Designing a nanobody against Cas2

The target is the CRISPR-associated endoribonuclease Cas2 from Bacillota: MNVICVYDVDSAKCVKLMKVLRRYLFHVQDSVFQGVLTPKQFRVLQNELKELTSEKDSVIFYFTYNDKDLNTTSYGRAPEDRTIIM

The starting binder is a nanobody (VHH) of 118 residues: EVQLVESGGGLVQPGGSLRLSCTASGMDTDSVVFGWYRQAPGNQRELAATISSEGSTGYADSVKGRFTISRDKNTVYLQMNSLKPEDTAVYYCHLLLIYSKYNIEGYWGQGTQVTVSS

The site lies mostly on the target's β-strands. The nanobody's CDR1 and CDR2 loops meet target V28, Q29 and Q34, while CDR3 reaches across target I4, V6, D8, I60 and Y62. All contacts and outcomes here are computed from predicted structures, not measured.

Numbering runs sequentially along each chain, without an antibody scheme, and residues belong to the binder unless marked as the target's. Each design is built on, and compared with, the best one so far, called the template.

1. S31 hydrogen-bonds to target Q29, S56 has no steady partner, and I104 rests on target Y62. What does S31N+S56M+I104V do? Result: Predicted affinity is about the same, and the template stays. N31 and V104 keep those contacts, and M56 lies along target H27, V28 and Q29. Hydrogen bonds lost from Q44 and S53 may offset the added packing.

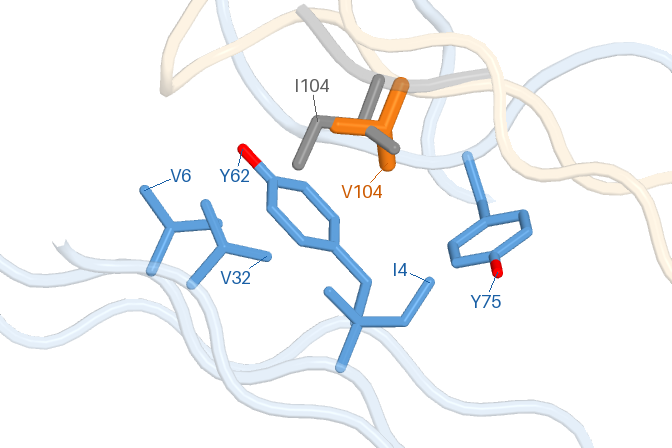
I104V near target I4, V6 and Y62, with the old side chain gray, the new one orange and target residues blue. In every panel, a dashed line is a polar contact in that particular model; the description keeps to bonds found in a majority of the models.

2. T50 hydrogen-bonds to target Q34, I104 touches target Y62, and Y107 lies against target T72 and T73. How does T50N+I104T+Y107W fare? Result: It scores far below the template, with no reliable binding pose. A more polar residue at 104 may suit its hydrophobic surroundings poorly, but any of the three substitutions could be responsible.

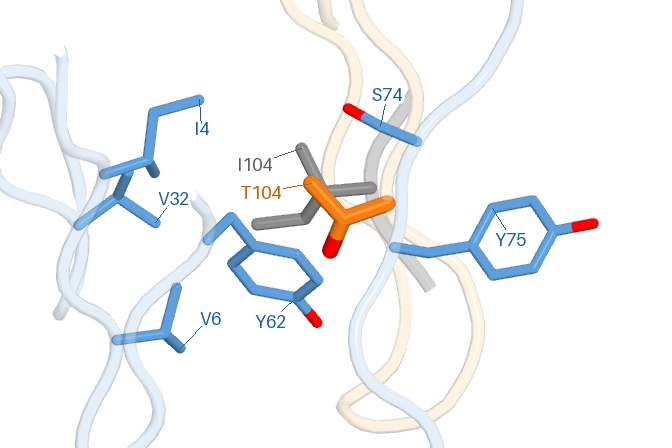
I104T, laid onto the template's pose, near target I4, V6 and Y62.

3. K101 packs against target V6 and D8, forming a salt bridge with the latter, while G106 grazes target T72 to S74. What follows from K101I+G106L? Result: The modelled interaction gets stronger, and this becomes the template. The pose shifts: I101 contacts target V6, Y7, D8 and I60, L106 reaches target L70, and the backbones of I101 and Y102 hydrogen-bond to target Y62. Hydrophobic packing and backbone pairing together appear to outweigh the lost salt bridge.

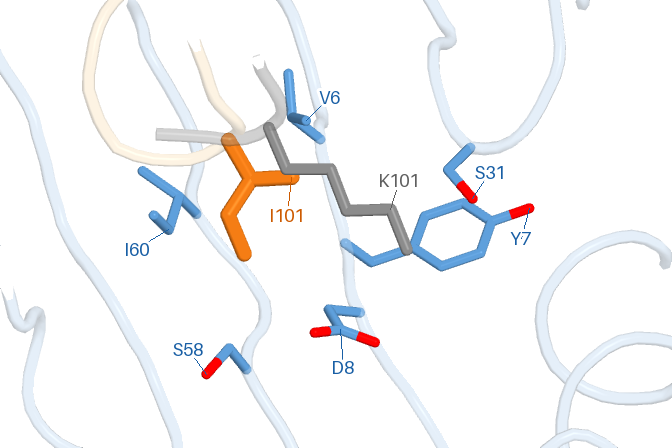
K101I among target V6, Y7, D8 and I60.

4. S52 touches target Q29, and S56 brushes target V28. Y102 contacts target S58, I60, P79 and D81, with hydrogen bonds to target S58 and Y62. What about S52I+S56V+Y102M? Result: Predicted affinity decreases sharply, and the binder cannot be placed with confidence. Methionine lacks tyrosine's ring and hydroxyl, and isoleucine may crowd position 52, so either could contribute.

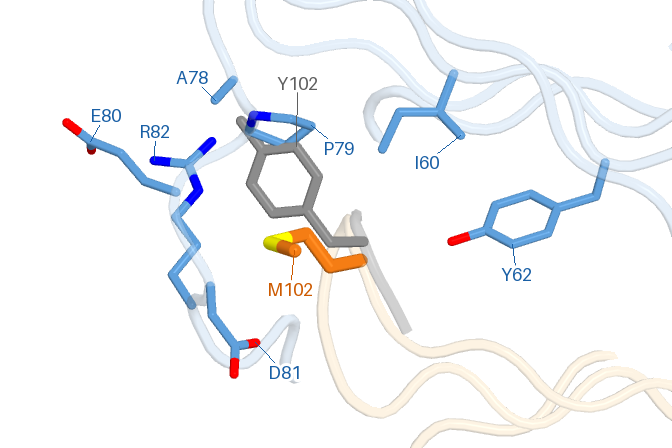
Y102M near target I60, Y62, P79 and D81.

5. S52 sits against target Q29, I104 against target I4 and Y62, and Y107 just reaches target M86. How does S52Y+I104R+Y107L compare? Result: It falls far below the template and has no dependable pose. Plausible causes are a charge on the hydrophobic patch under 104 and a bulky ring at 52.

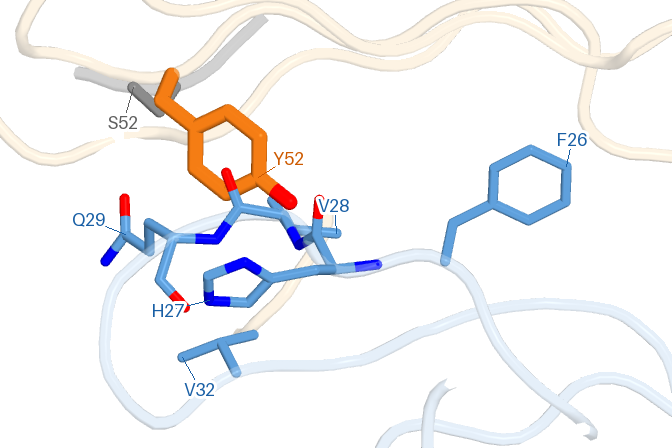
S52Y, laid onto the template's pose, near target H27, V28 and Q29.

6. I104 touches target I4 and Y62. What does I104V do alone? Result: The modelled interaction is essentially unchanged, so the template keeps isoleucine. Valine, one carbon smaller, holds target Y62 but loses target I4, which suggests that the second contact is dispensable here.

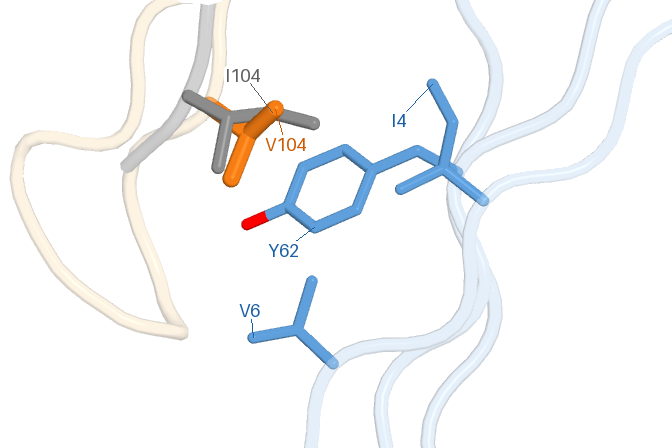
I104V beside target I4, V6 and Y62.

7. Y59 grazes target F26. Y102 lies on the patch around target I60, its backbone and that of N103 bond to target Y62, and I104 covers target I4 and Y62. What comes of Y59V+Y102K+N103T+I104Y? Result: The modelled interaction gets much weaker, and the pose is uncertain. Changing three consecutive interface residues may disrupt the fit of CDR3 along the target strand.

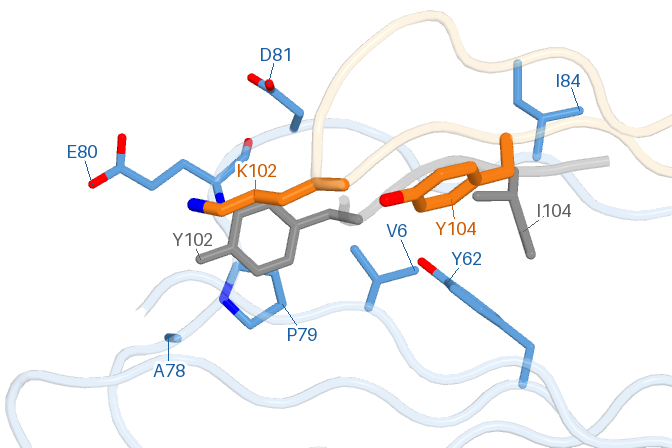
Y102K+I104Y near target V6, Y62, P79 and D81.

8. S52 contacts target Q29, E105 has no steady partner, and Y107 skims target M86. Where does S52K+E105F+Y107H land? Result: It scores below the template. K52 touches target V28 and Q29, while F105 and H107 make no lasting contact. The decline may reflect losses elsewhere: the hydrogen bonds from Y37 to target N2 and from N103 to target Y62, and I104's packing against target I4.

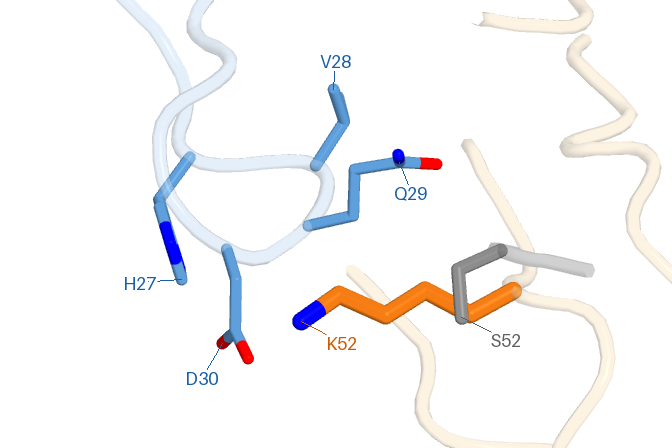
S52K near target V28, Q29 and D30.

9. G58, in CDR2, makes no steady contact with the target. What is the effect of G58T? Result: Predicted affinity increases, and T58 joins the template. It packs against target F26 and hydrogen-bonds to the backbone of target H27, while V33 and T50 gain packing nearby. This substitution earns the credit alone, probably because threonine offers both a methyl group and a hydroxyl where glycine has no side chain.

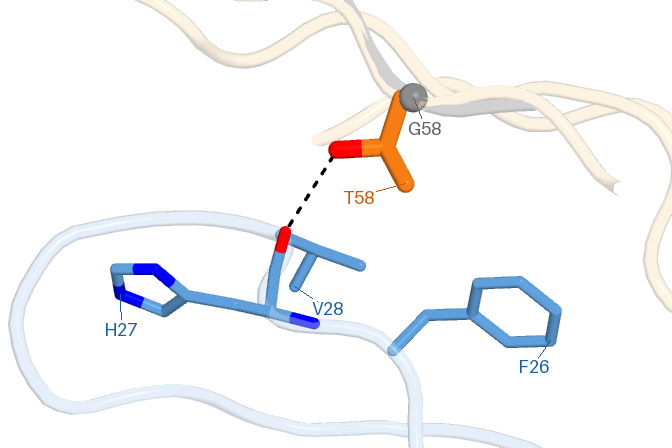
G58T beside target F26, H27 and V28.

10. E54, also in CDR2, has no steady partner. Does E54D matter? Result: The design scores about level with the template and is not kept. L96 gains contact with target I4, but D54 remains clear of the target, which probably explains why shortening it changes little.

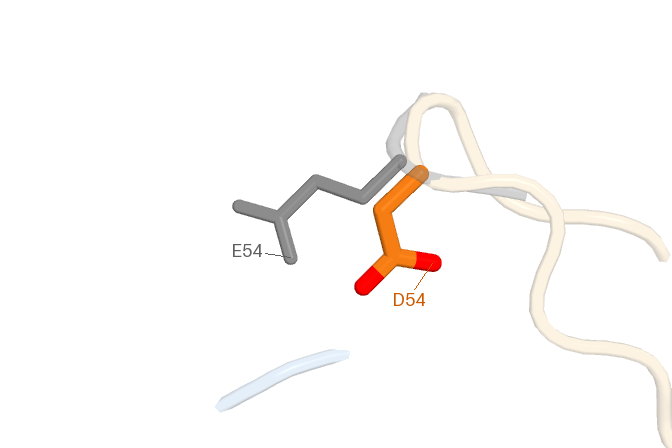
E54D, with no target residue close enough to be drawn.

11. V32, E54 and S56 all lack steady target contacts. What happens with V32F+E54D+S56M? Result: The modelled interaction gets stronger, and all three carry forward. M56 spreads over target H27, V28 and Q29. F32 and D54 brush target Q29, and S31 and S53 gain hydrogen bonds to it. Methionine's flexible, nonpolar chain is a plausible contributor, though design 1 includes it without a net gain, so context seems to matter.

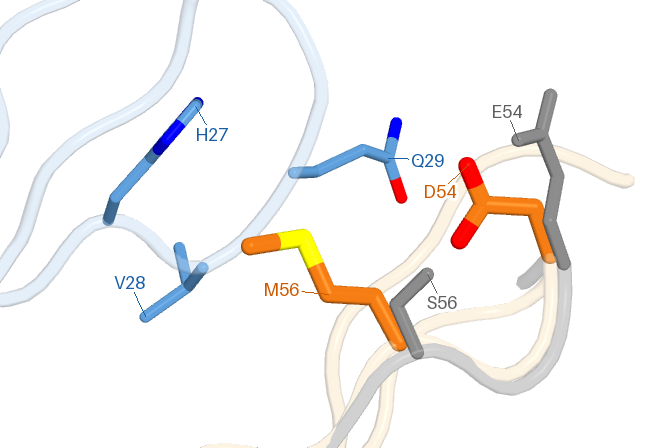
S56M+E54D near target H27, V28 and Q29.

12. T57 has no steady partner, and N103's backbone bonds to target Y62. I104 touches target I4, Y62 and L70, and E105 grazes target M86. How does T57L+N103E+I104V+E105K fare? Result: It scores above the template and replaces it. E103 keeps the backbone bond, V104 retains only target Y62, and L57 and K105 make no steady contact. Elsewhere, H94 gains a hydrogen bond to target Q34 and L106 trades target I4 for target L70. These contacts do not clearly explain the gain.

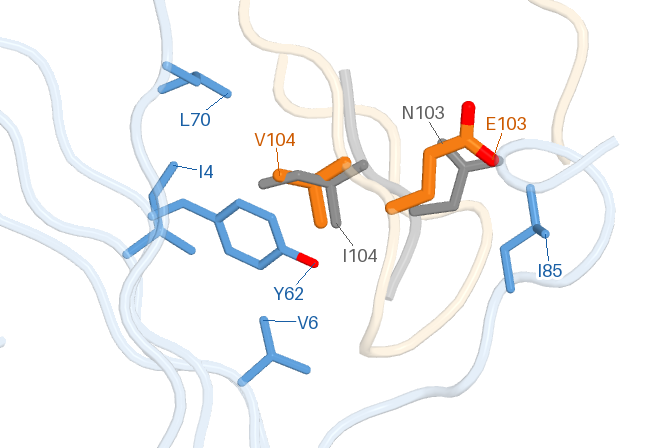
I104V+N103E near target I4, Y62 and L70.

13. F32 brushes target Q29, and S52 packs against it. T58 touches target F26 and V28 and bonds to target H27, while I101 touches target V6 and bonds to target Y62. What does F32H+S52A+T58S+I101F bring? Result: Predicted affinity decreases. H32 and A52 keep similar contacts and F101 reaches more of the target, but S58 only skims target F26 and H27, and S53 loses its bond to target Q29. The looser CDR2 contacts may cost more than the larger ring supplies.

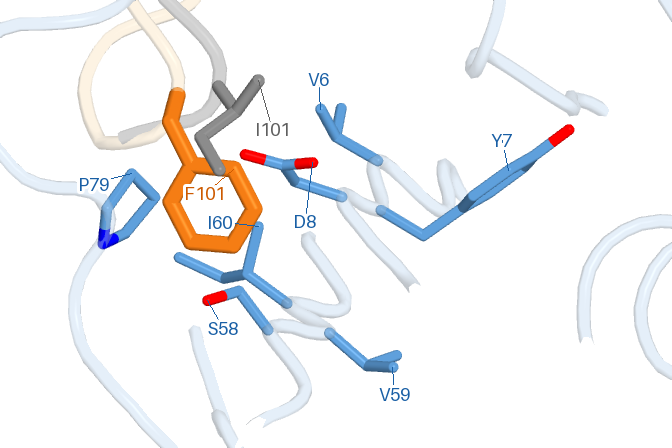
I101F among target V6, Y7, I60 and P79.

14. S52 rests on target Q29 and V104 on target Y62. D54 lightly touches target Q29 and D30, as S100 does target Y62. What about S52Y+D54Q+S100M+V104I? Result: The design scores far below the template, without a trustworthy pose. Isoleucine at 104 is tolerated in earlier templates, so suspicion falls on the others, especially S52Y, shared with design 5.

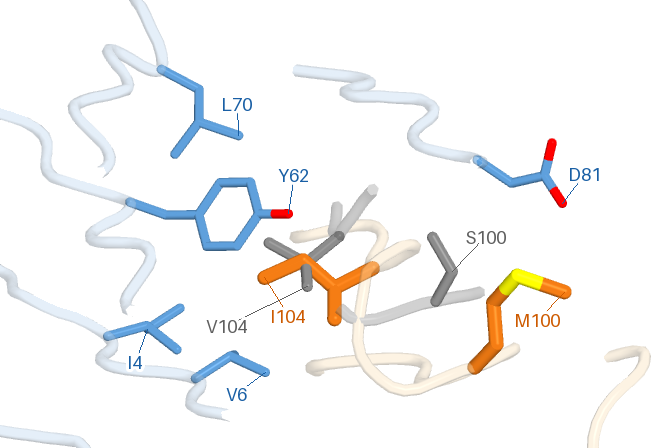
V104I+S100M near target I4, Y62 and D81.

15. S53 hydrogen-bonds to target Q29, M56 covers target H27 to Q29, L96 touches target I4, and K105 has no steady partner. What follows from S53Y+M56L+L96F+K105M? Result: The modelled interaction gets much weaker. F96 adds target V28, V32 and Q34, and M105 reaches target I85. However, Y53 packs against target Q29 without bonding, S31 loses its bond too, and L56 makes only glancing contact. Extra hydrophobic bulk apparently cannot replace the fit around target Q29.

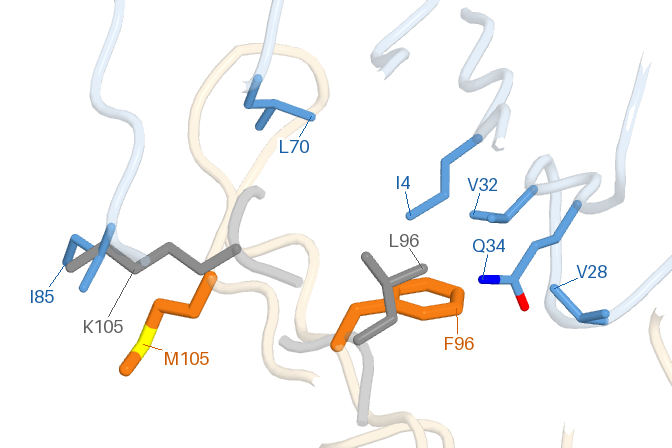
L96F+K105M near target I4, V32, Q34 and I85.

16. V33 packs against target V28, and D54 grazes target Q29 and D30. How does V33I+D54S compare? Result: Predicted affinity holds steady, and the template stays. I33 adds contact with target Q29, which S54 only brushes. Both positions seem to tolerate modest changes.

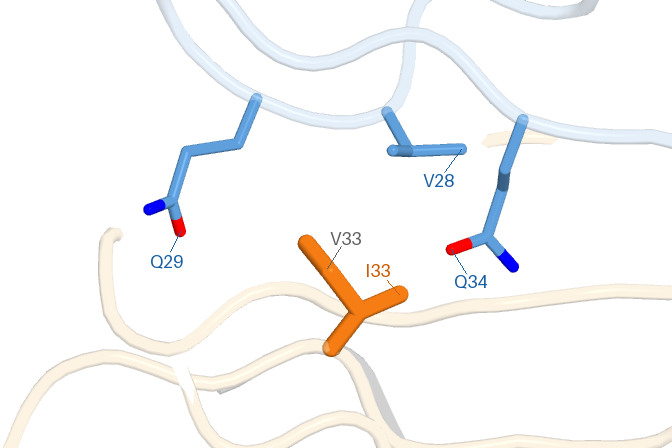
V33I beside target V28, Q29 and Q34.

17. S52 touches target Q29, while I101 contacts target V6 and bonds through its backbone to target Y62. What does S52L+I101H do? Result: Predicted affinity decreases steeply, and no convincing pose emerges. Leucine may be too large at 52, and histidine too polar or the wrong shape at 101, but their effects cannot be separated.

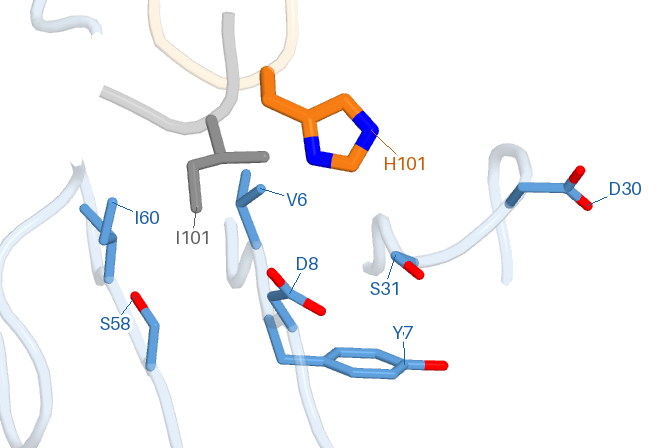
I101H near target V6, Y7, D8 and I60.

18. S31 hydrogen-bonds to target Q29, Y59 skims target F26, and H94 hydrogen-bonds to target Q34. Where does S31N+Y59F+H94N land? Result: It scores above the template and takes its place. Each new residue keeps its predecessor's contact. S52 gains a hydrogen bond to target Q29, D54 packs against that residue, and T50 replaces T58 against target V28. The benefit may come indirectly from better seating of CDR2.

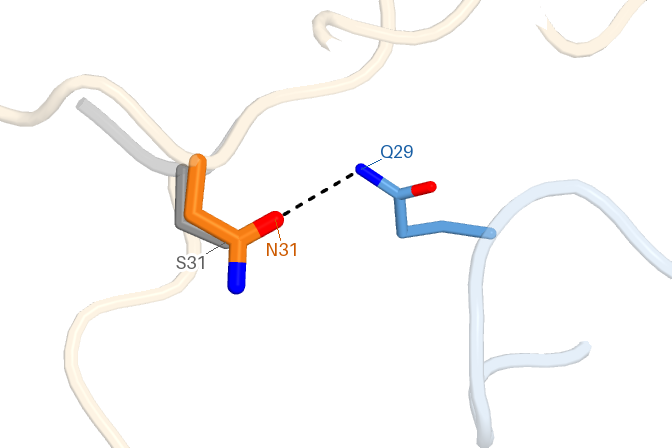
S31N beside target Q29.

Design 18 is the best overall, scoring far above the start with a confidently predicted interface. It carries S31N+V32F+E54D+S56M+T57L+G58T+Y59F+H94N+K101I+N103E+I104V+E105K+G106L.

Its sequence is: EVQLVESGGGLVQPGGSLRLSCTASGMDTDNFVFGWYRQAPGNQRELAATISSDGMLTFADSVKGRFTISRDKNTVYLQMNSLKPEDTAVYYCNLLLIYSIYEVKLYWGQGTQVTVSS

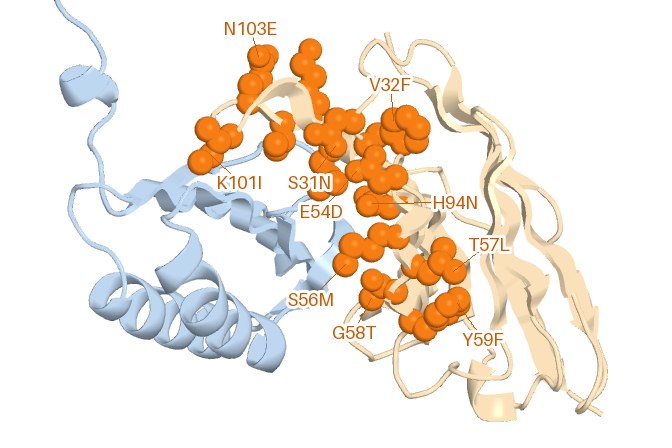
The final complex, with the target pale blue, the binder pale orange and side chains that differ from the start as orange spheres.

What does this target want from a binder? Around target F26 to Q29, the predictions favor small hydrogen-bonding side chains with packing alongside. N31, S52 and S53 bond to target Q29, M56 lies over target H27 to Q29, and T58, the only gain shown in isolation, engages target F26 and the backbone of target H27. Nearby, Y37 and N94 supply polar partners for target Q34.

Across target I4, V6, V32, I60, Y62 and L70, the predictions favor aliphatic side chains in CDR3: L96, I98, I101, valine or isoleucine at 104, and L106. Y102 adds an aromatic ring against target I60 and R82, and the backbone of binder residues 101 to 103 hydrogen-bonds to target Y62.

The predictions argue against replacing S52 or Y102, putting a ring at 101, using a polar, charged or aromatic residue at 104, or trading hydrogen bonds to target Q29 for bulk. Each of these cautions is inferred from designs with several substitutions at once.